Student: The target is nitrogen regulatory protein PII from Spirochaetaceae.

Target sequence: MQQRIEIILNQAVEEDLFDRFQAHNVGTRYTKIAPAFGKGRSGERHGDHIWPEENLVLIMYCSTEEGERIIQAAREVKQLFPNEGIKLYTMPAENIQL

Starting binder: KTYAERVADSAIYQAARQLDLAIARVRFKNPGISHRDAVLEAIRTKKFQKAVEDQKAWIRKELSGEEAKEYLRIFDESLEEIKQEKLAQ

Computed backbone of the complex, before any changes:
């Protein structure tokens, strides 16, 4: 049984996330969508800064067990940078053989 | 605020944010490091230095001529003040 993990994070902490993936031996297969632009509930105020914030989206398909390690890696990044945006969503997925 | 002032404010904000990230990375890799030593090490990292150069490049891209020179000087002065404030904490 597979799951789909989607991580939306600020580009500023991308390398930190992949460092944690390496430490947990996960995240070797992924699809990255960058740049991604969005609006969230971050502390940023409209009109205060003109530098566009760039995000990226990581999409991974993994076992439940590997997914637990991916989630732990993401938690470590959030703990290290509590004020930086990182969101993780998971959902069931079925891999159809082609 | 003028466009130039907004560019410069955004650039210094991003540089200050990058310094905070660099300090956090140093502390993660060096548990027990003093705050002052973490700041000194963070300033020397290639990642922080590149982030500063990226912000200065953005100022040069968005502004031109004497206006760019003026705000680059202001950026350098502001960043140095931020470094000293972090070291004093």
């Amino acid at each position: 049984m597979q799951q789909r993990i989607e991580i939306i994070l600020n580009q500023a902490v991308e390398e930190d996330l992949f460092d944690r993936f390496q430490a947990h031996n996960v995240g070797t297969r992924y699809t990255k969508i960058a740049p991604a632009f969005g609006k969230g509930r971050s502390g940023e105020r409209h009109g205060d800064h003109i530098w566009p914030e760039e995000n990226l989206v990581l999409i991974m398909y993994c076992s439940t067990e590997e997914g637990e390690r991916i989630i732990q890696a993401a938690r470590e990044v959030k703990q290290l940078f509590p004020n930086e945006g990182i969101k993780l969503y998971t959902m069931p997925a079925e891999n159809i053989q082609l | 605020k003028t466009y130039a002032e907004r560019v410069a404010d955004s650039a210094i904000y991003q540089a200050a944010r990058q310094l905070d990230l660099a300090i956090a990375r140093v502390r993660f890799k060096n548990p027990g490091i003093s705050h002052r030593d973490a700041v000194l090490e963070a300033i020397r990292t290639k990642k922080f230095q590149k982030a500063v150069e990226d912000q200065k490049a953005w100022i040069r891209k968005e502004l031109s001529g004497e206006e760019a020179k003026e705000y680059l000087r202001i950026f350098d002065e502001s960043l140095e003040e931020i470094k000293q404030e972090k070291l004093a904490q």

Tutor: Every structure and every change in binding described here is a computed prediction, not a measurement.

Student: What happens with the binder mutations R17K and R25H?

Tutor: They bring a large predicted loss, so the starting design stays the baseline. Both arginines sit on helix 1. R17 forms salt bridges with the target's E53 and E84 and a hydrogen bond with its N10. R25 pairs with target D16, lies against F81 and hydrogen-bonds to the backbone of A12. The mutant cannot be placed reliably, so its contacts are unknown, and neither mutation can be singled out.

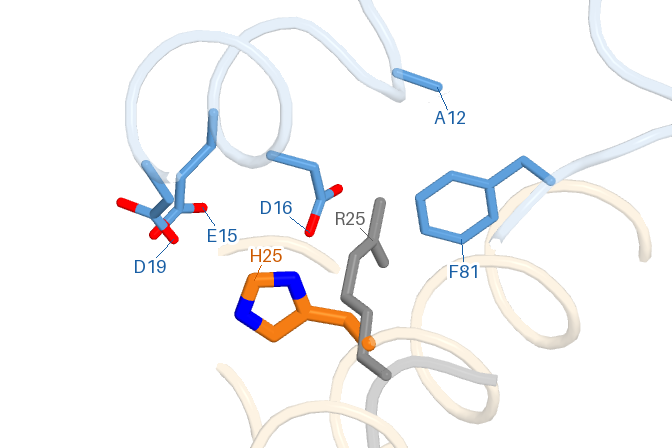
R25H near target A12, D16 and F81, with the old side chain gray, the new one orange and target residues blue. Here and below, any dashes link polar atoms that lie close in one sampled model; some don't hold up in repeat predictions, and the text doesn't count them.

Student: What about L21M with K47R?

Tutor: Predicted binding is improved, and both mutations enter the baseline. On helix 1, M21 keeps leucine's contacts with target F81 and E84 and also reaches A12. On helix 3, R47 retains lysine's salt bridge to target E15, adds one to D16 and bonds to the A12 backbone, which binder R25 releases. Methionine's flexibility and arginine's branched, hydrogen-bonding tip could each contribute.

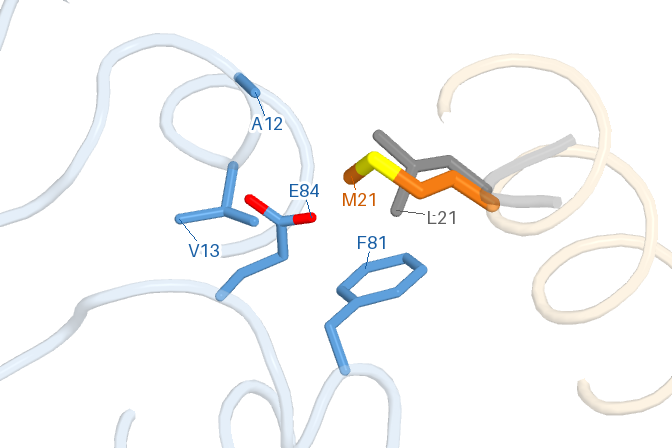
L21M beside target A12, F81 and E84.

Student: And R25N on that baseline?

Tutor: The predicted loss is large. Asparagine hydrogen-bonds to target D16 but gives up the salt bridge and the contact with F81. Binder R17 and R47 also lose their links to target N10 and E15, respectively. The position seems to need arginine's length and charge.

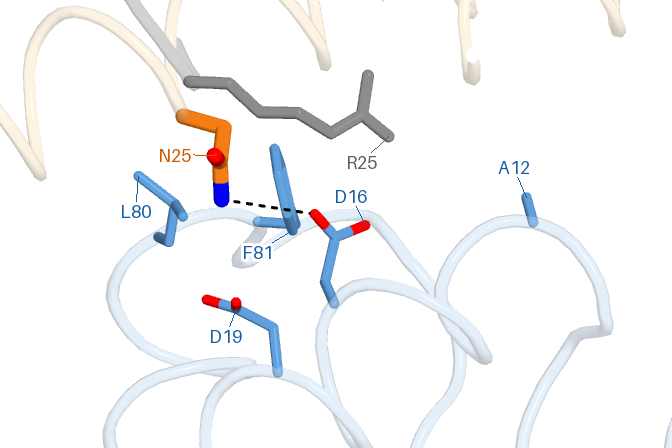
R25N near target D16 and F81.

Student: How does Q55I fare?

Tutor: It gives a predicted gain and joins the baseline. Both side chains rest against target W51 from helix 3, and nonpolar isoleucine probably suits that aromatic ring better. The gain comes even though binder Y13 loses a hydrogen bond to target H46.

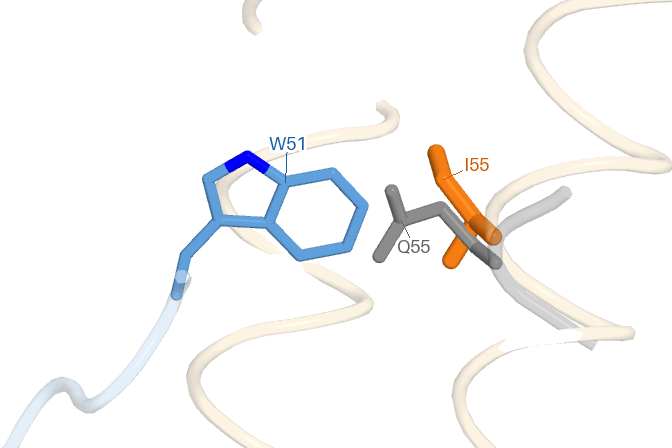
Q55I next to target W51.

Student: What do K1W and V7L do?

Tutor: Predicted binding is essentially unchanged, so the baseline stands. The binder's terminal K1 only grazes target D48, and tryptophan finds no lasting partner. On helix 1, leucine makes less contact with target I50 than valine does, at no evident cost.

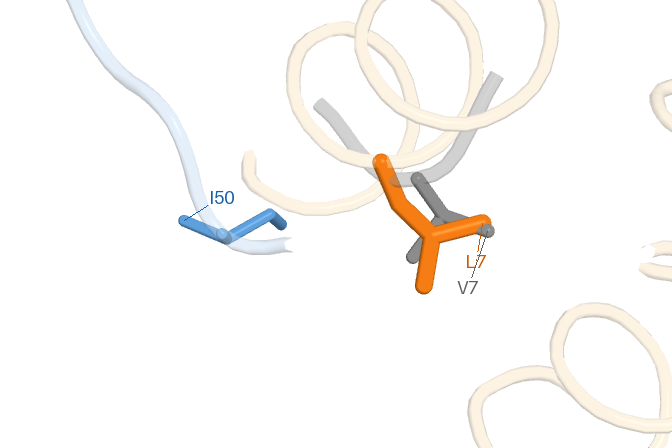
V7L beside target I50.

Student: And S10E together with R17H?

Tutor: Predicted binding is reduced. Binder S10, on helix 1, hydrogen-bonds to the backbone of target I50, whereas glutamate just leans against I50 and W51. H17 replaces arginine's bonds to target N10, E53 and E84 with a hydrogen bond to E84 alone. Binder Q14 also lets go of target E53. The thinner polar network probably outweighs a new salt bridge between binder R6 and target D48.

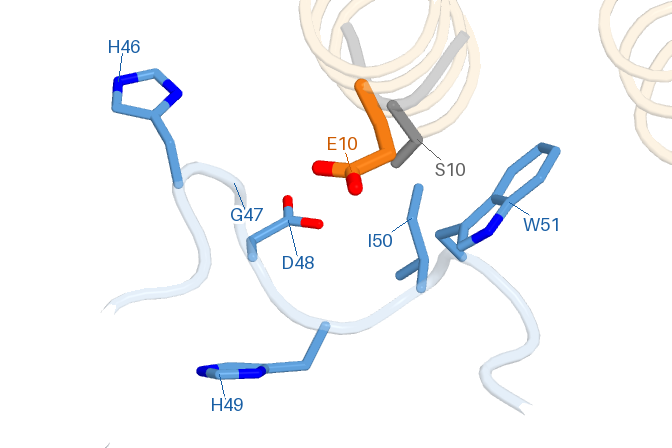
S10E near target H49, I50 and W51.

Student: What comes of Q14F?

Tutor: A large predicted loss. From helix 1, glutamine both touches target W51 and hydrogen-bonds to E53. Phenylalanine keeps the W51 contact but has no polar group to offer the carboxylate, which likely explains the drop.

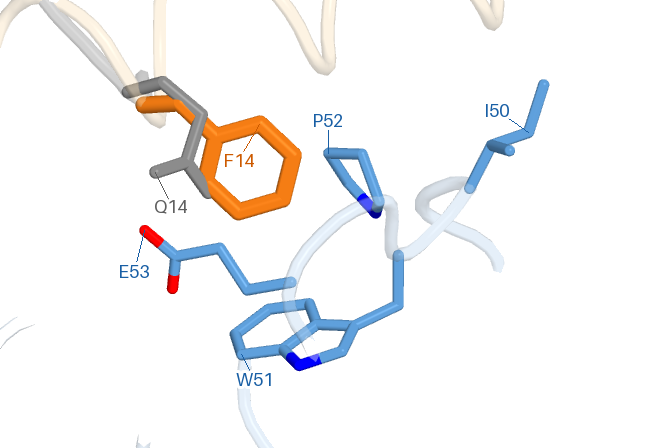
Q14F beside target W51 and E53.

Student: And Q14R?

Tutor: This is a predicted loss too, though smaller. Despite its positive charge, arginine forms no salt bridge with target E53, and it scarcely reaches W51. Glutamine's particular fit appears to matter. Binder Y13 and R25 regain hydrogen bonds to target H46 and A12, which may soften the loss.

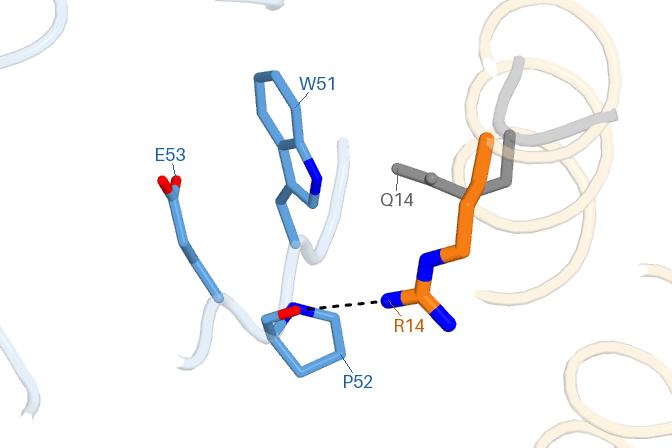
Q14R near target W51 and E53.

Student: What does V7A do?

Tutor: Predicted binding holds level, and valine stays. Alanine still meets target I50, so a small side chain seems sufficient here.

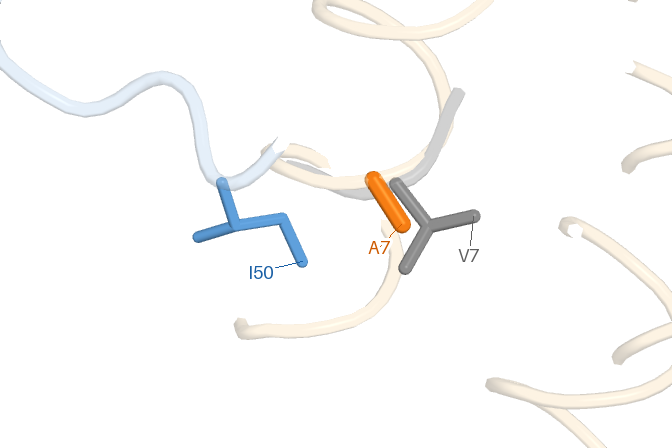
V7A next to target I50.

Student: And its neighbor, R6A?

Tutor: There is no appreciable predicted change, so R6 is kept. Arginine lies along target I50, while alanine hardly reaches it. That contact apparently contributes little.

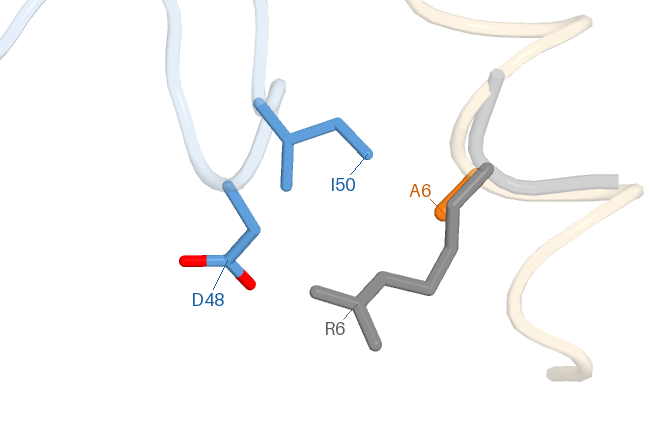
R6A near target D48 and I50.

Student: How about R6Y with M21W?

Tutor: Predicted binding is sharply reduced. Y6 touches target D48 as well as I50, and W21 keeps methionine's partners while adding a hydrogen bond to target E84. However, binder Q14 loses its bond to target E53. Extra bulk may shift helix 1, though either mutation could be responsible.

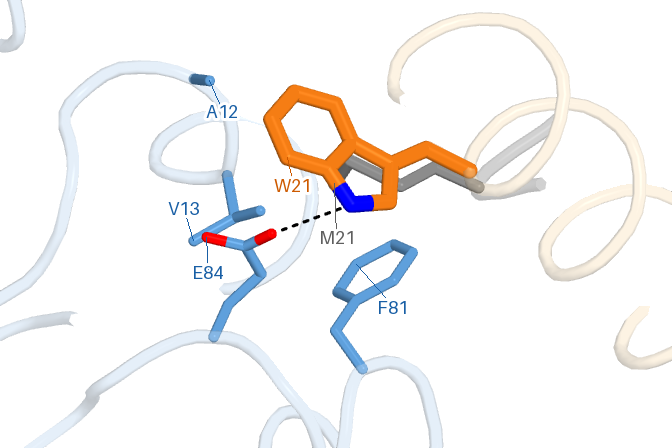
M21W beside target A12, F81 and E84.

Student: What about V7I?

Tutor: Predicted binding stays about the same, and the baseline remains. Isoleucine contacts target I50 just as valine does, suggesting that this position tolerates aliphatic side chains of various sizes.

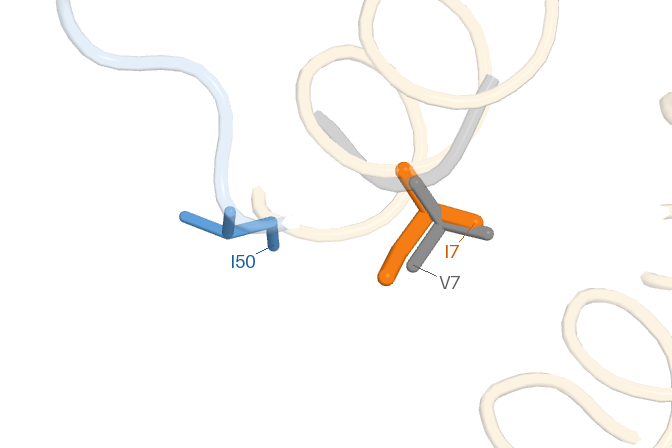
V7I beside target I50.

Student: And K1Y with F28R?

Tutor: The pair gives a predicted loss. Y1 makes fuller contact with target D48 than lysine does. On helix 1, F28 lies against target R20 and L80. Arginine keeps L80 and pairs with D19, but puts a positive charge beside R20. That repulsion may contribute, as may the loss of binder Q14's bond to target E53.

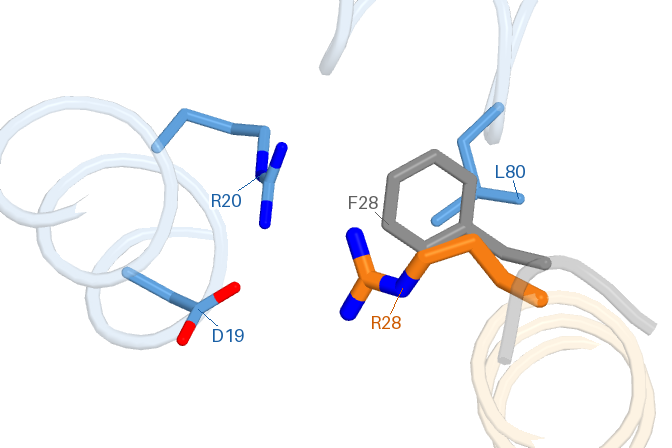
F28R near target D19, R20 and L80.

Student: How do K1S and W58Y fare?

Tutor: Predicted binding is reduced. S1 has no stable target contact, though K1 has little to lose. On helix 3, W58 covers target I50, W51 and P52. Tyrosine bonds to the I50 backbone but keeps its packing only with W51, and binder R6 leaves I50 too. The smaller ring is the likelier cause, although it isn't tested alone.

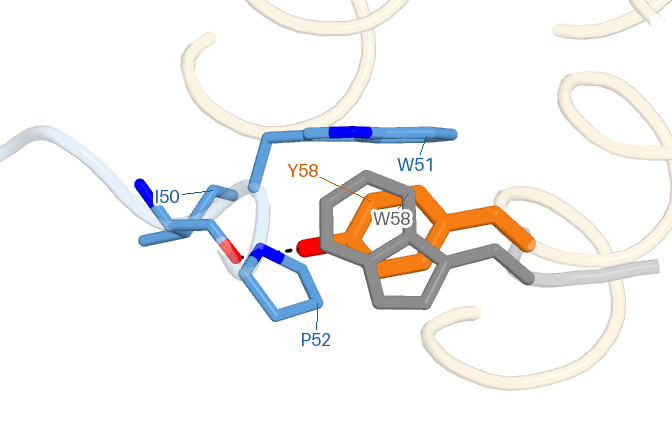
W58Y beside target I50, W51 and P52.

Student: What happens with Q14N and M21I?

Tutor: They produce a large predicted loss. The shorter N14 touches target W51 but misses E53. I21 keeps target F81 and E84 but loses A12, and the A12 backbone bond passes from binder R47 to R25. Both replacements plausibly lack reach, and new contacts from binder R6 and S10 don't compensate.

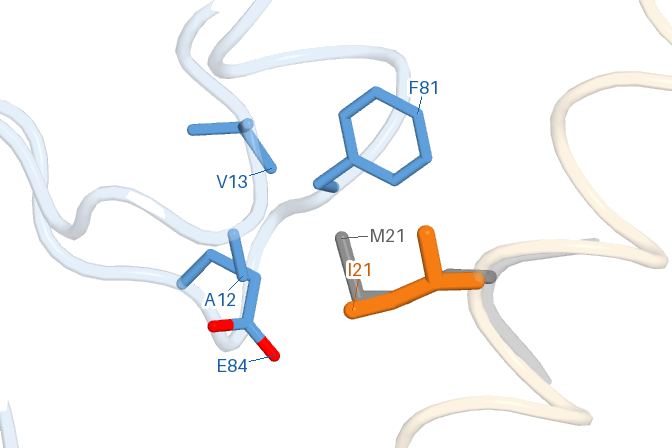
M21I near target A12, F81 and E84.

Student: And Y13A with M21K?

Tutor: The result is a predicted loss. On helix 1, alanine gives up most of tyrosine's contact with target H49. K21 trades target A12 for V13 and forms a salt bridge with E84, while binder R17 loses its own to E84 and Q14 parts from E53. Lysine may be competing with R17, but the lost tyrosine could matter too.

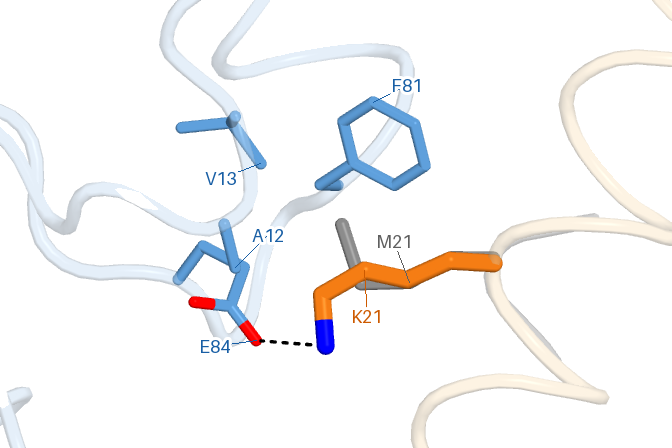
M21K beside target V13, F81 and E84.

Student: What about S10Y with R47K?

Tutor: Predicted binding falls steeply. Y10 touches target W51 but forfeits serine's bond to the I50 backbone. K47 keeps only the E15 salt bridge, dropping target D16 and A12. Both remove specific polar contacts, so both may share the cost.

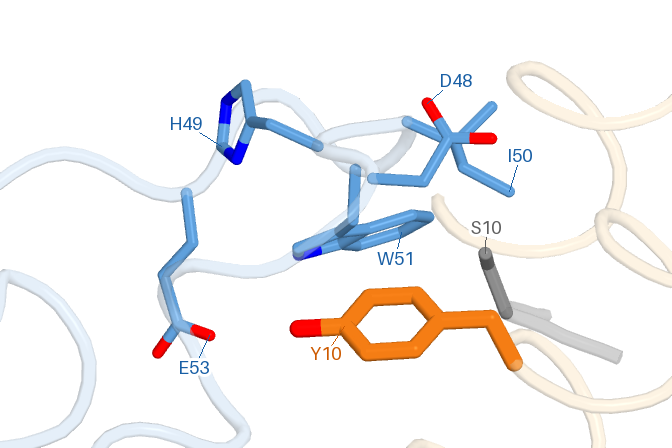
S10Y near target I50 and W51.

Student: And Y3K?

Tutor: Predicted binding is effectively unchanged, and Y3 stays. Tyrosine, early in helix 1, rests on target I50, while lysine only brushes it. The contact seems dispensable.

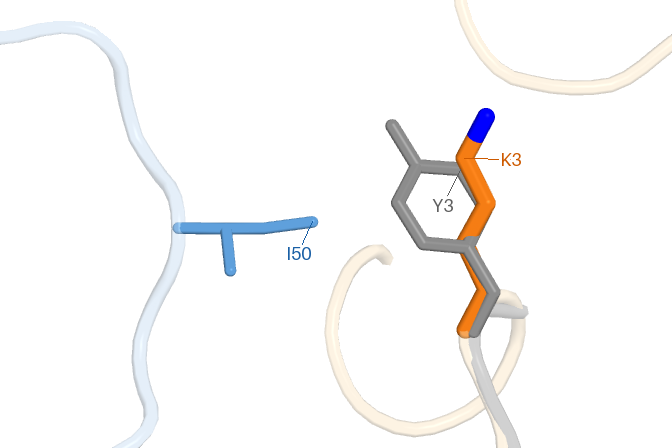
Y3K next to target I50.

Student: Which design is best overall?

Tutor: The baseline carrying L21M, K47R and Q55I. It shows a large predicted gain over the start, with a confidently modelled interface.

Final binder: KTYAERVADSAIYQAARQLDMAIARVRFKNPGISHRDAVLEAIRTKRFQKAVEDIKAWIRKELSGEEAKEYLRIFDESLEEIKQEKLAQ

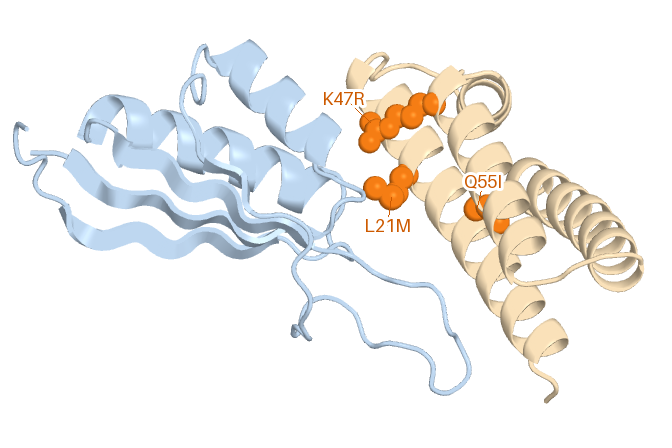
The final complex, with the target pale blue, the binder pale orange and side chains that differ from the start as orange spheres.

Student: So what does this target want from a binder?

Tutor: The predictions favor long, positive side chains facing its acidic residues: binder R17 for target E53 and E84, R25 for D16, and R47 for E15 and D16. They also favor precisely placed hydrogen bonds, from binder Q14 to target E53 and from S10 to the I50 backbone.

For packing, they favor binder I55 and W58 against the target's W51 loop, flexible M21 between A12 and F81, F28 by R20 and L80, and perhaps Y13 by H49. The evidence is most direct for binder positions 14, 25 and 55, which are changed alone. Positions 3, 6 and 7 tolerate some substitution.

The predictions argue against shortening R25 or replacing Q14. More tentatively, they discourage shortening the other key arginines, enlarging S10, putting bulk or charge at position 21, and placing a positive charge beside target R20.